The target is an archaeal lipoprotein, or possibly one domain of it: MKKIFAALLVIFLAGCTQTEYSLNDVCTSPEGASMKLLDAIQIAANSECADEGTLTQIYNCNNVTGTWWIDMSVIDAEGCSPACVVSVEDNSATVNWRCTGLIQ

The starting antibody Fv, numbered sequentially along each chain: VH: QVKLVQSGAEVKKPGASVKVSCKASGYLFDFFVWAWVRQAPGQGLEWIGEIFPLKDTINYAQKFQGRATMTADTSTSTVYMELSSLRSEDTAVYYCARKNRKRRHFNVWGQGTTVTVSS VL: DIQMTQSPSSLSASVGDRVTITCQASQDIYSNLNWYQQKPGKAPKLLIYYASSLRSGVPSRFSGSGSGTDYTFTISSLQPEDIATYYCQQADSLPFTFGGGTKVEIK

Modelled complex:
């Protein structure tokens, strides 16, 4: 029972952050626009995201907002889990800091 | 933060070649443009060239065309610059830097590699 | 190649002084101009890109302006830690080229 619960907890944590995407996988917006992961990474690599921190290989497509999410590692990002958010619709890329509301 | 760690100082004789390495931390090495910039003692900065591993494109300043060779090793996230037919005026600190293509700048730099060419 | 003429080559100023450095490009570079700070024994550090955009974390006393061929870098109130050599760099076309540098010292 405990080992099964620990395995389920690991699966939930890993499953929330470890969707297997290939570079040709596509994120589609509610309005029908689409973008390959390859293109999202190129946009992110040449945006403020690349200047603010380190892009990781943890990807997620949010098809409700039409955005690719690329997790970021940032030094001194206490209380924050930053990501580069790439819009499928307008090709913009910005840092979403995803802060918990903790003071600095 | 991405860190660029360069190989150690080199002392060479005129006519020799030198190969400087630059290892990048982090991920997505192929998706970035890597440049080489040098600085002779007491002098300003001089762009040598750049390599984009994702597109297999390389650009050299005309001054270095035929003498500089840049390569990239994706498996080790390492970019190399080799300069042949060395002369005393090639004595410089050699920097690698990562380019942001849309913003057109170099925000990440290696620590530099001193190359001394003397008889 | 685009030539970058940077002036002055050196200057000496007191803490609190306004410092101005200029760069002139040999042709229009459409605001594709960066400013770097370099301290002895260190790699260059980007301060300003696209003529006037301040890099995140750079103090607000640094600013840039200009367009076309003529660009200006300003330190509104010089601090002791601003002792360095400053370089402009055009980023309009390859090969990227740098100004000759301005060495800033404290009187």
């Amino acid at each position: 029972m405990k080992k099964i619960f620990a395995a389920l907890l690991v699966i939930f944590l890993a499953g929330c952050t470890q969707t297997e995407y290939s570079l040709n996988d596509v994120c589609t917006s509610p309005e029908g626009a689409s973008m390959k992961l390859l293109d999202a990474i190129q946009i992110a690599a040449n945006s403020e995201c690349a200047d603010e921190g380190t892009l990781t290989q943890i990807y997620n497509c949010n098809n409700v907002t039409g955005t690719w999410w690329i997790d970021m590692s940032v030094i001194d990002a206490e209380g924050c889990s930053p990501a580069c958010v790439v819009s499928v619709e307008d090709n913009s890329a910005t840092v979403n800091w995803r802060c918990t509301g903790l003071i600095q | 933060q991405v860190k660029l760690v360069q190989s150690g100082a080199e002392v060479k004789k005129p006519g020799a070649s030198v190969k400087v390495s630059c290892k990048a931390s982090g991920y997505l090495f192929d998706f970035f443009v890597w440049a080489w910039v040098r600085q002779a003692p007491g002098q300003g900065l001089e762009w040598i060239g750049e390599i984009f591993p994702l597109k297999d494109t390389i650009n050299y300043a005309q001054k270095f065309q035929g003498r500089a060779t840049m390569t990239a090793d994706t498996s080790t996230s390492t970019v190399y610059m080799e300069l042949s037919s060395l002369r005393s005026e090639d004595t410089a600190v050699y920097y690698c830097a990562r380019k942001n293509r849309k913003r057109r700048h170099f925000n990440v730099w290696g620590q530099g590699t001193t190359v001394t060419v003397s008889s | 190649d685009i030539q970058m003429t940077q002036s002055p080559s050196s200057l000496s100023a007191s803490v609190g002084d306004r410092v101005t450095i200029t760069c002139q490009a040999s042709q229009d570079i459409y605001s594709n101009l960066n400013w770097y700070q370099q301290k002895p024994g260190k790699a260059p550090k980007l301060l300003i890109y696209y003529a006037s955009s301040l890099r995140s974390g750079v103090p607000s006393r640094f600013s840039g302006s200009g367009s076309g061929t003529d660009y200006t870098f300003t330190i509104s109130s010089l601090q002791p830690e601003d002792i360095a050599t400053y370089y402009c760099q055009q980023a309009d076309s390859l090969p990227f080229t740098f100004g000759g540098g301005t060495k800033v010292e404290i009187k």

All structures and binding effects here are predictions, not measurements, and may be mistaken.

## Trial 1: Heavy-chain Thr57

Is glutamate in place of heavy-chain Thr57 worth synthesizing for tighter binding?

Result: No, it is predicted to bind far worse than the starting design, our first baseline. Thr57, in CDR-H2, has no steady contact with the target, yet the variant cannot be placed reliably. The contacts do not explain the loss.

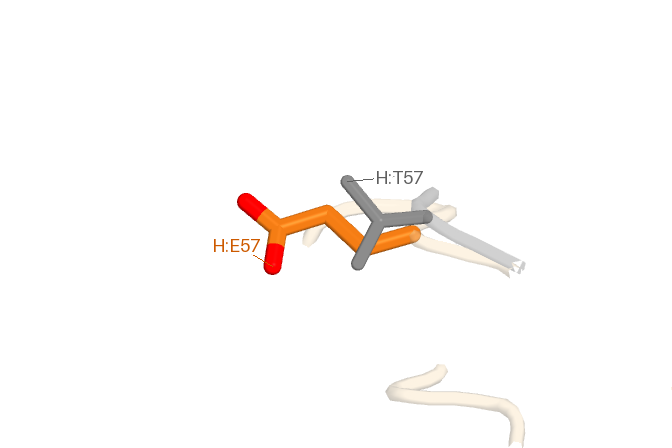
Glutamate (orange) replaces heavy-chain Thr57 (gray), with no target residue (blue in other close-ups) near enough to draw. Only one of the repeated predictions is pictured each time, with dashes for its possible hydrogen bonds; a bond that most other predictions lack is treated as absent in the text.

## Trial 2: Light-chain Ser56

Is isoleucine in place of light-chain Ser56 an upgrade or a downgrade?

Result: A large predicted downgrade. This CDR-L2 serine hydrogen-bonds to target Glu52, and with isoleucine no convincing complex emerges. Offering a carboxylate a hydrocarbon instead of a hydroxyl probably costs that bond.

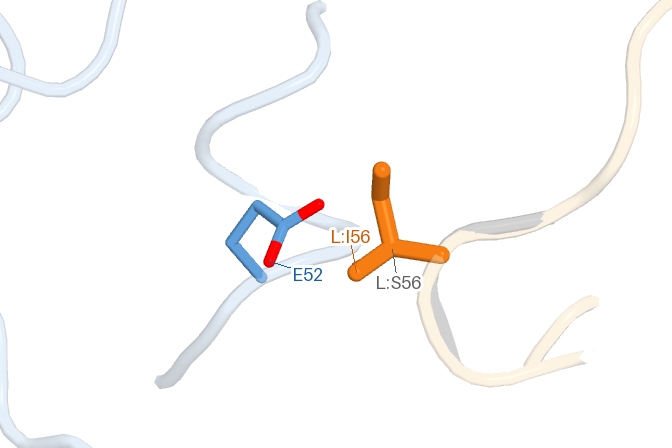
Isoleucine replaces light-chain Ser56 beside target Glu52.

## Trial 3: Heavy-chain Arg103

Does aspartate in place of heavy-chain Arg103 improve on the baseline?

Result: No, the prediction is a long step backward. Arg103, in CDR-H3, lies against target Glu48 and forms a salt bridge with target Asp51. The variant's placement is uncertain, but both acids would likely repel an aspartate.

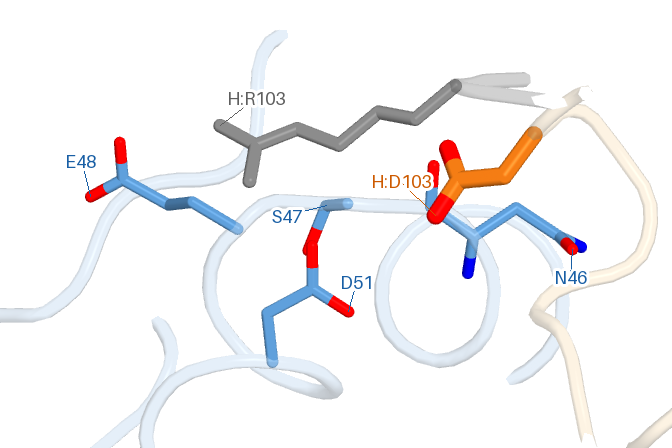
Aspartate replaces heavy-chain Arg103 near target Glu48 and Asp51.

## Trial 4: Heavy-chain Leu54

Does valine in place of heavy-chain Leu54 tighten or loosen the modelled complex?

Result: It loosens the modelled complex greatly. Leu54, in CDR-H2, rests against target Gln42, whereas the variant has no well-defined binding position. Valine is shorter and branches nearer the backbone, so it may not reach.

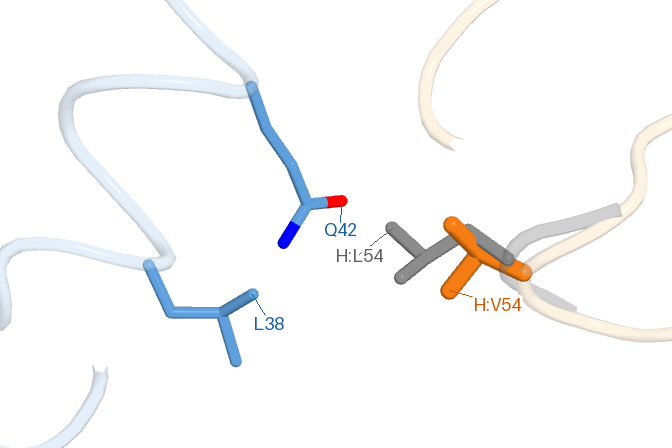
Valine replaces heavy-chain Leu54 near target Leu38 and Gln42.

## Trial 5: Heavy-chain Phe31

Claim: tyrosine in place of heavy-chain Phe31 leaves binding about the same. True or false?

Result: False; predicted binding is far worse. Phe31, in CDR-H1, nestles among target Leu23, Leu38, Ile41 and Gln42. Tyrosine gives no dependable complex, suggesting that this largely hydrophobic patch has no room or partner for a hydroxyl.

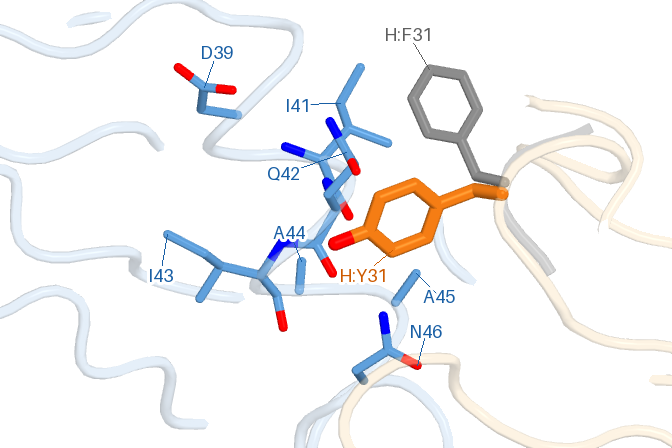
Tyrosine replaces heavy-chain Phe31 near target Ile41, Gln42 and Ala45.

## Trial 6: Heavy-chain Lys99

Does tyrosine in place of heavy-chain Lys99 make a stronger binder?

Result: Yes, it is predicted to be stronger, and Tyr99 joins the baseline. Both residues merely graze target Asn46, so direct contacts do not explain the gain. The ring might help support CDR-H3, where it sits.

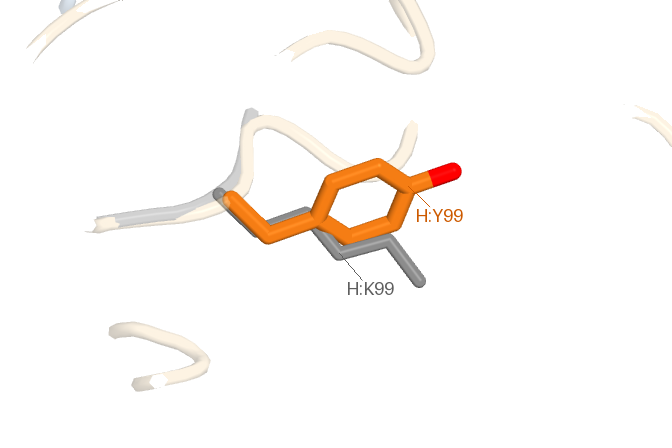
Tyrosine replaces heavy-chain Lys99, with no target residue near enough to draw.

## Trial 7: Heavy-chain Arg103

If we want tighter binding, is lysine in place of heavy-chain Arg103 worth making?

Result: No, it is expected to bind far worse. In this baseline, arginine forms salt bridges with target Glu48 and Asp51. Lysine still touches Glu48 but makes neither bridge, and heavy-chain Asn100 loses its hydrogen bond to Asp51. Positive charge alone seems insufficient: arginine's reach and broad guanidinium group probably matter.

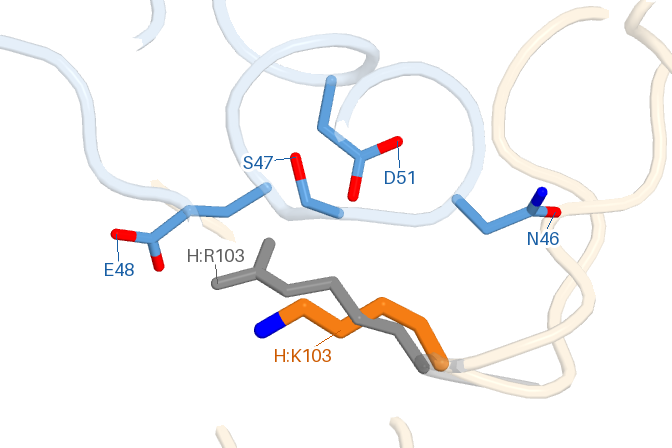
Lysine replaces heavy-chain Arg103 near target Glu48 and Asp51.

## Trial 8: Heavy-chain Leu28 and Arg101

Take arginine in place of heavy-chain Leu28 and aspartate in place of heavy-chain Arg101. Upgrade or downgrade?

Result: A steep computed downgrade. Leu28, in CDR-H1, meets the hydrophobic target residues Ile41 and Leu55. Arg101, in CDR-H3, leans on target Asn46 and hydrogen-bonds to it through its own backbone. The variant has no trustworthy placement. Charge against the hydrophobic patch may be costly, but either edit could be responsible.

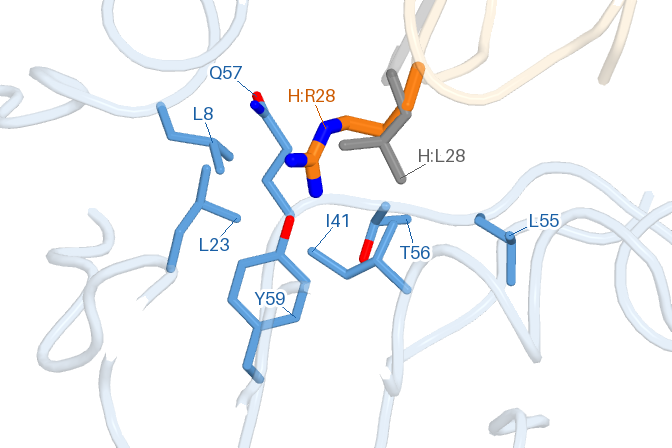
Arginine replaces heavy-chain Leu28 near target Ile41, Leu55 and Gln57.

## Trial 9: Heavy-chain Phe52 and Lys55

Is leucine in place of heavy-chain Phe52, with tyrosine in place of heavy-chain Lys55, an improvement?

Result: Yes, a predicted improvement, and both CDR-H2 edits enter the baseline. Lys55 only brushes target Gln42, while Tyr55 lies against it and forms a hydrogen bond. Position 52 has no steady target contact before or after. Elsewhere, heavy-chain Leu28 gains contact with target Gln57, and heavy-chain Gln1 loses target Ile75. Tyrosine's ring and hydroxyl plausibly suit the glutamine, though the two edits' effects cannot be separated.

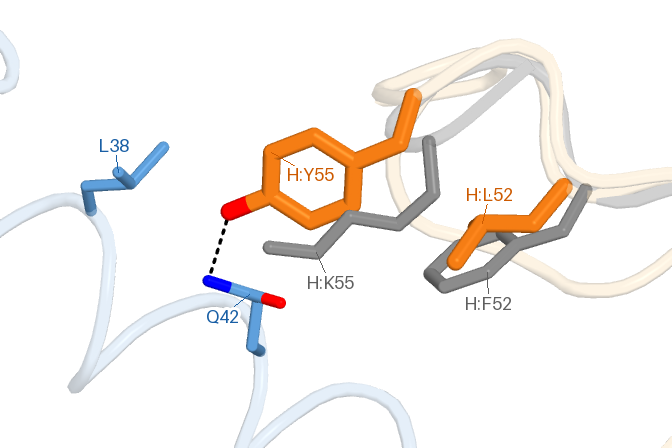
Leucine and tyrosine replace heavy-chain Phe52 and Lys55, shown with target Leu38 and Gln42.

## Trial 10: Heavy-chain Lys102

Does serine in place of heavy-chain Lys102 tighten or loosen the complex?

Result: It loosens the modelled complex. This CDR-H3 position keeps its contact with target Asn46 and even adds a hydrogen bond to that residue's backbone, while heavy-chain Leu28 loses target Gln57. The new bond apparently does not repay the loss of lysine's length or charge.

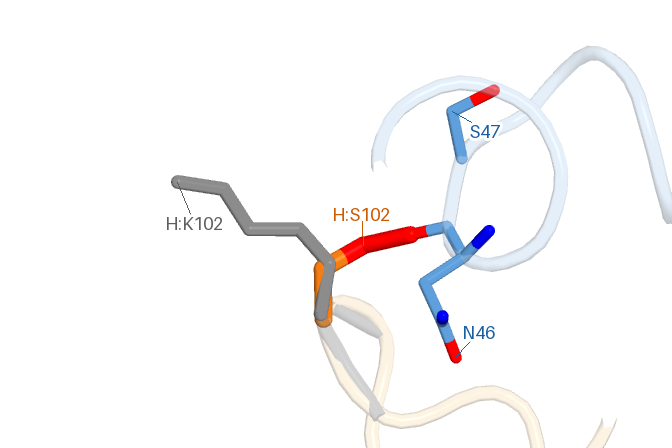
Serine replaces heavy-chain Lys102 beside target Asn46 and Ser47.

## Trial 11: Heavy-chain Leu54 and Tyr99

Claim: alanine in place of heavy-chain Leu54, with isoleucine in place of heavy-chain Tyr99, matches the baseline. True or false?

Result: False; computed binding is much worse. In the baseline, Leu54 contacts target Leu38 and Gln42, and Tyr99 skims target Asn46. The variant finds no clear position. Shortening Leu54 is a plausible cause, given the earlier valine, but losing Tyr99 may contribute.

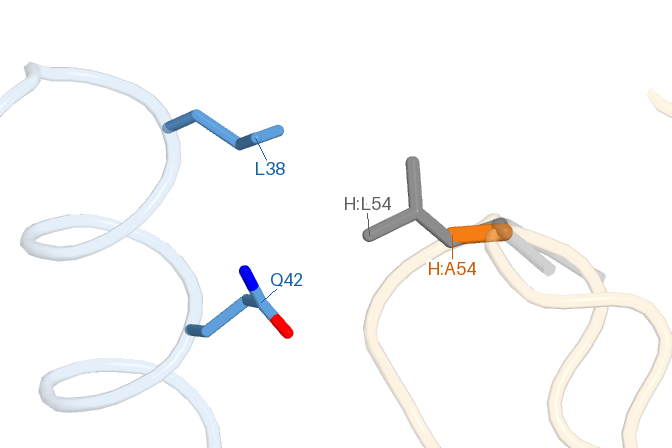
Alanine replaces heavy-chain Leu54 near target Leu38 and Gln42.

## Trial 12: Heavy-chain Leu28

Is binding stronger with valine in place of heavy-chain Leu28?

Result: No, it is predicted to be weaker. Valine keeps target Ile41 and Leu55 but misses Gln57. Heavy-chain Leu54 also loses target Leu38, although heavy-chain Phe32 gains target Ala50. The shorter side chain may subtly change how the antibody sits.

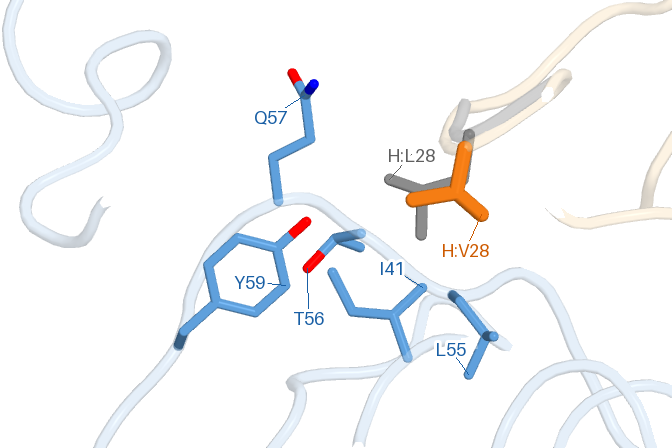
Valine replaces heavy-chain Leu28 near target Ile41, Leu55 and Gln57.

## Trial 13: Heavy-chain Phe32 and Tyr55

Is histidine in place of heavy-chain Phe32, with aspartate in place of heavy-chain Tyr55, worth synthesizing?

Result: No, it is expected to bind worse. Histidine keeps the CDR-H1 contact with target Ala45, but aspartate gives up both the packing and the hydrogen bond with target Gln42. That loss is a likely cause, though histidine's greater polarity could also count.

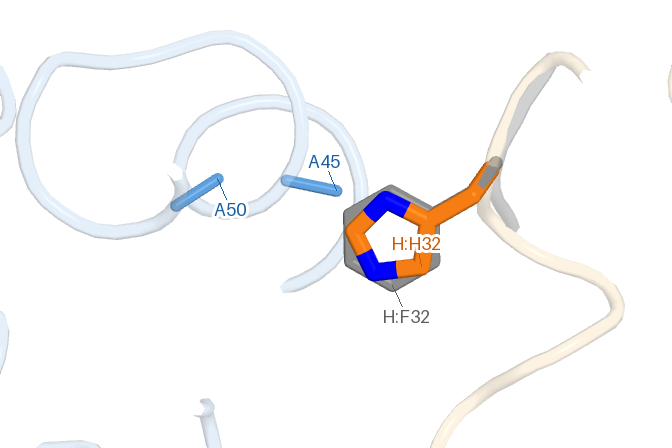
Histidine replaces heavy-chain Phe32 near target Ala45 and Ala50.

## Trial 14: Heavy-chain Phe31 and Leu54

Is tryptophan in place of heavy-chain Phe31, with threonine in place of heavy-chain Leu54, an upgrade or a downgrade?

Result: A severe predicted downgrade. Both original residues touch target Leu38 and Gln42, and the variant yields no reliable complex. Tryptophan may be too bulky, or threonine too short and polar; neither is tested alone.

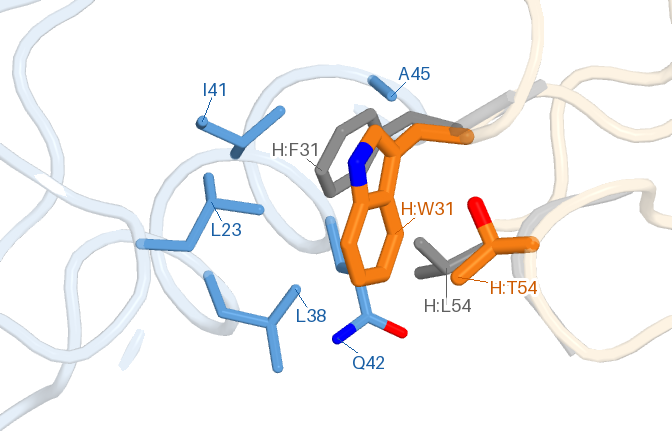
Tryptophan and threonine replace heavy-chain Phe31 and Leu54 near target Leu23, Leu38, Ile41 and Gln42.

## Trial 15: Heavy-chain Arg101

Does leucine in place of heavy-chain Arg101 improve on the baseline?

Result: No, it is a predicted step backward. Leucine retains both the packing and the backbone-mediated hydrogen bond with target Asn46, so the contacts offer no explanation. Positive charge may help near this acidic stretch of the target.

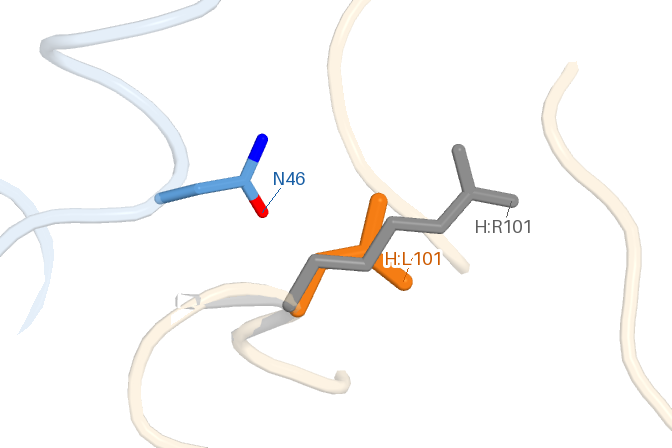
Leucine replaces heavy-chain Arg101 beside target Asn46.

## Trial 16: Heavy-chain Phe32

With leucine in place of heavy-chain Phe32, is the complex tighter or looser?

Result: Far looser, as modelled. Phenylalanine covers target Ala45, while the leucine variant cannot be positioned with confidence. A flat ring may fit over this small helix residue better than a branched side chain.

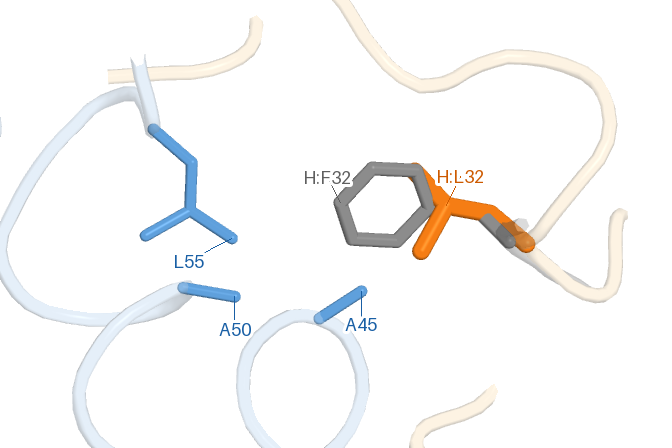
Leucine replaces heavy-chain Phe32 near target Ala45, Ala50 and Leu55.

## Trial 17: Heavy-chain Tyr27 and Lys102

Claim: histidine in place of heavy-chain Tyr27, with arginine in place of heavy-chain Lys102, matches the baseline. True or false?

Result: True; predicted binding is about equal, and the baseline stays. His27, in CDR-H1, keeps contact with target Thr56 and Gln57 and adds a hydrogen bond to Gln57. Arg102 keeps target Asn46, reaches target Ile43 and hydrogen-bonds to the backbone of target Asn91. The new bonds may only offset those given up with water, or the edits may cancel.

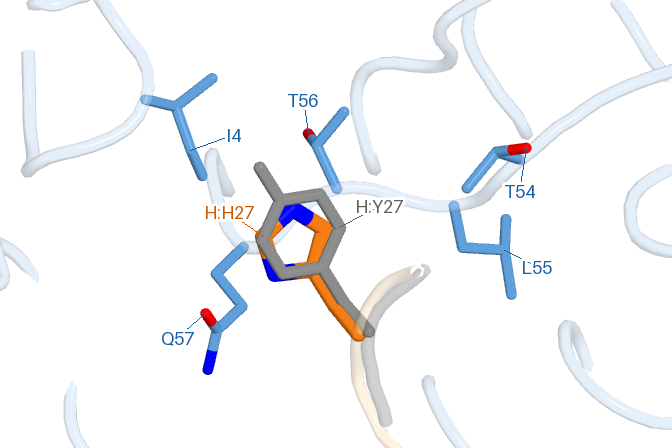
Histidine replaces heavy-chain Tyr27 near target Thr56 and Gln57.

## Trial 18: Heavy-chain Gly26

Does phenylalanine in place of heavy-chain Gly26 give a stronger binder?

Result: No, computed binding is weaker. Either residue at this CDR-H1 position scarcely reaches target Thr54, and in the variant heavy-chain Leu54 loses target Leu38. The ring gains no contact, and the loop may depend on glycine's backbone freedom.

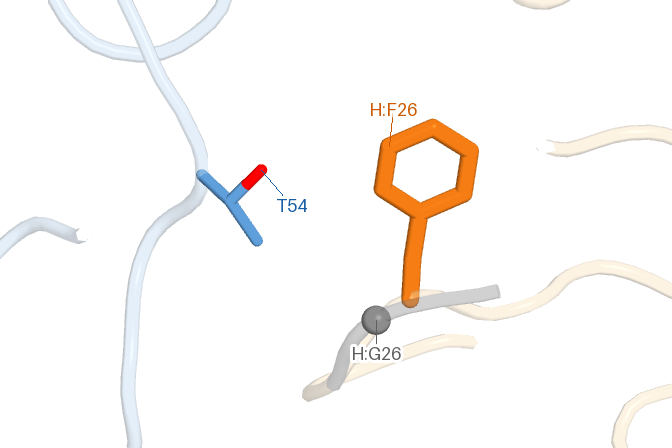
Phenylalanine replaces heavy-chain Gly26 near target Thr54.

## What the predictions favor

The best design carries tyrosine in place of heavy-chain Lys99, leucine in place of heavy-chain Phe52 and tyrosine in place of heavy-chain Lys55. It is predicted to bind far better than the start.

Its sequence: VH: QVKLVQSGAEVKKPGASVKVSCKASGYLFDFFVWAWVRQAPGQGLEWIGEILPLYDTINYAQKFQGRATMTADTSTSTVYMELSSLRSEDTAVYYCARYNRKRRHFNVWGQGTTVTVSS VL: DIQMTQSPSSLSASVGDRVTITCQASQDIYSNLNWYQQKPGKAPKLLIYYASSLRSGVPSRFSGSGSGTDYTFTISSLQPEDIATYYCQQADSLPFTFGGGTKVEIK

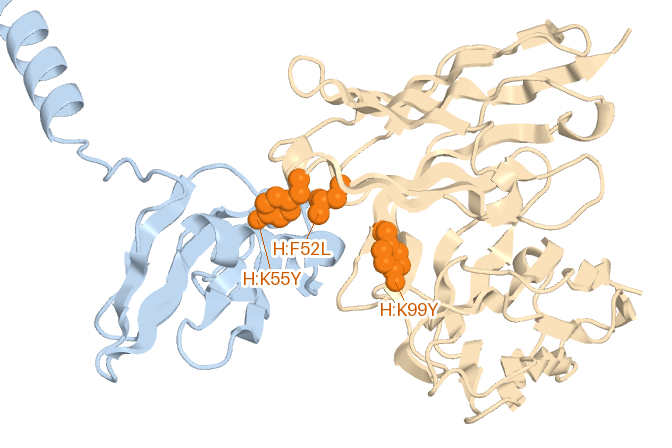
The final complex, with the target pale blue, the antibody pale orange and the changed side chains as orange spheres.

Against the target's hydrophobic surface of Leu23, Leu38, Ile41, Ala45 and Leu55, the predictions favor closely fitted nonpolar side chains: heavy-chain Leu28, Phe31, Phe32 and Leu54. Even conservative replacements fare poorly. Alongside them, target Gln42 appears to welcome heavy-chain Tyr55, though that gain comes paired with Leu52.

Around target Asn46, Glu48 and Asp51, they favor hydrogen bonding and positive charge: arginine specifically at heavy-chain 103, and basic residues at 101 and 102. Heavy-chain Asn100, His105 and Asn107, all unedited, also hydrogen-bond to target Asp51. Tyrosine is preferred to lysine at heavy-chain 99, despite little direct contact.

The predictions argue against shortening the contacting leucines, altering the contacting phenylalanines, or removing positive charge from heavy-chain 101 to 103. At the margins, they favor keeping light-chain Ser56 small and polar, and avoiding bulk at heavy-chain Gly26 or an acid at heavy-chain Thr57.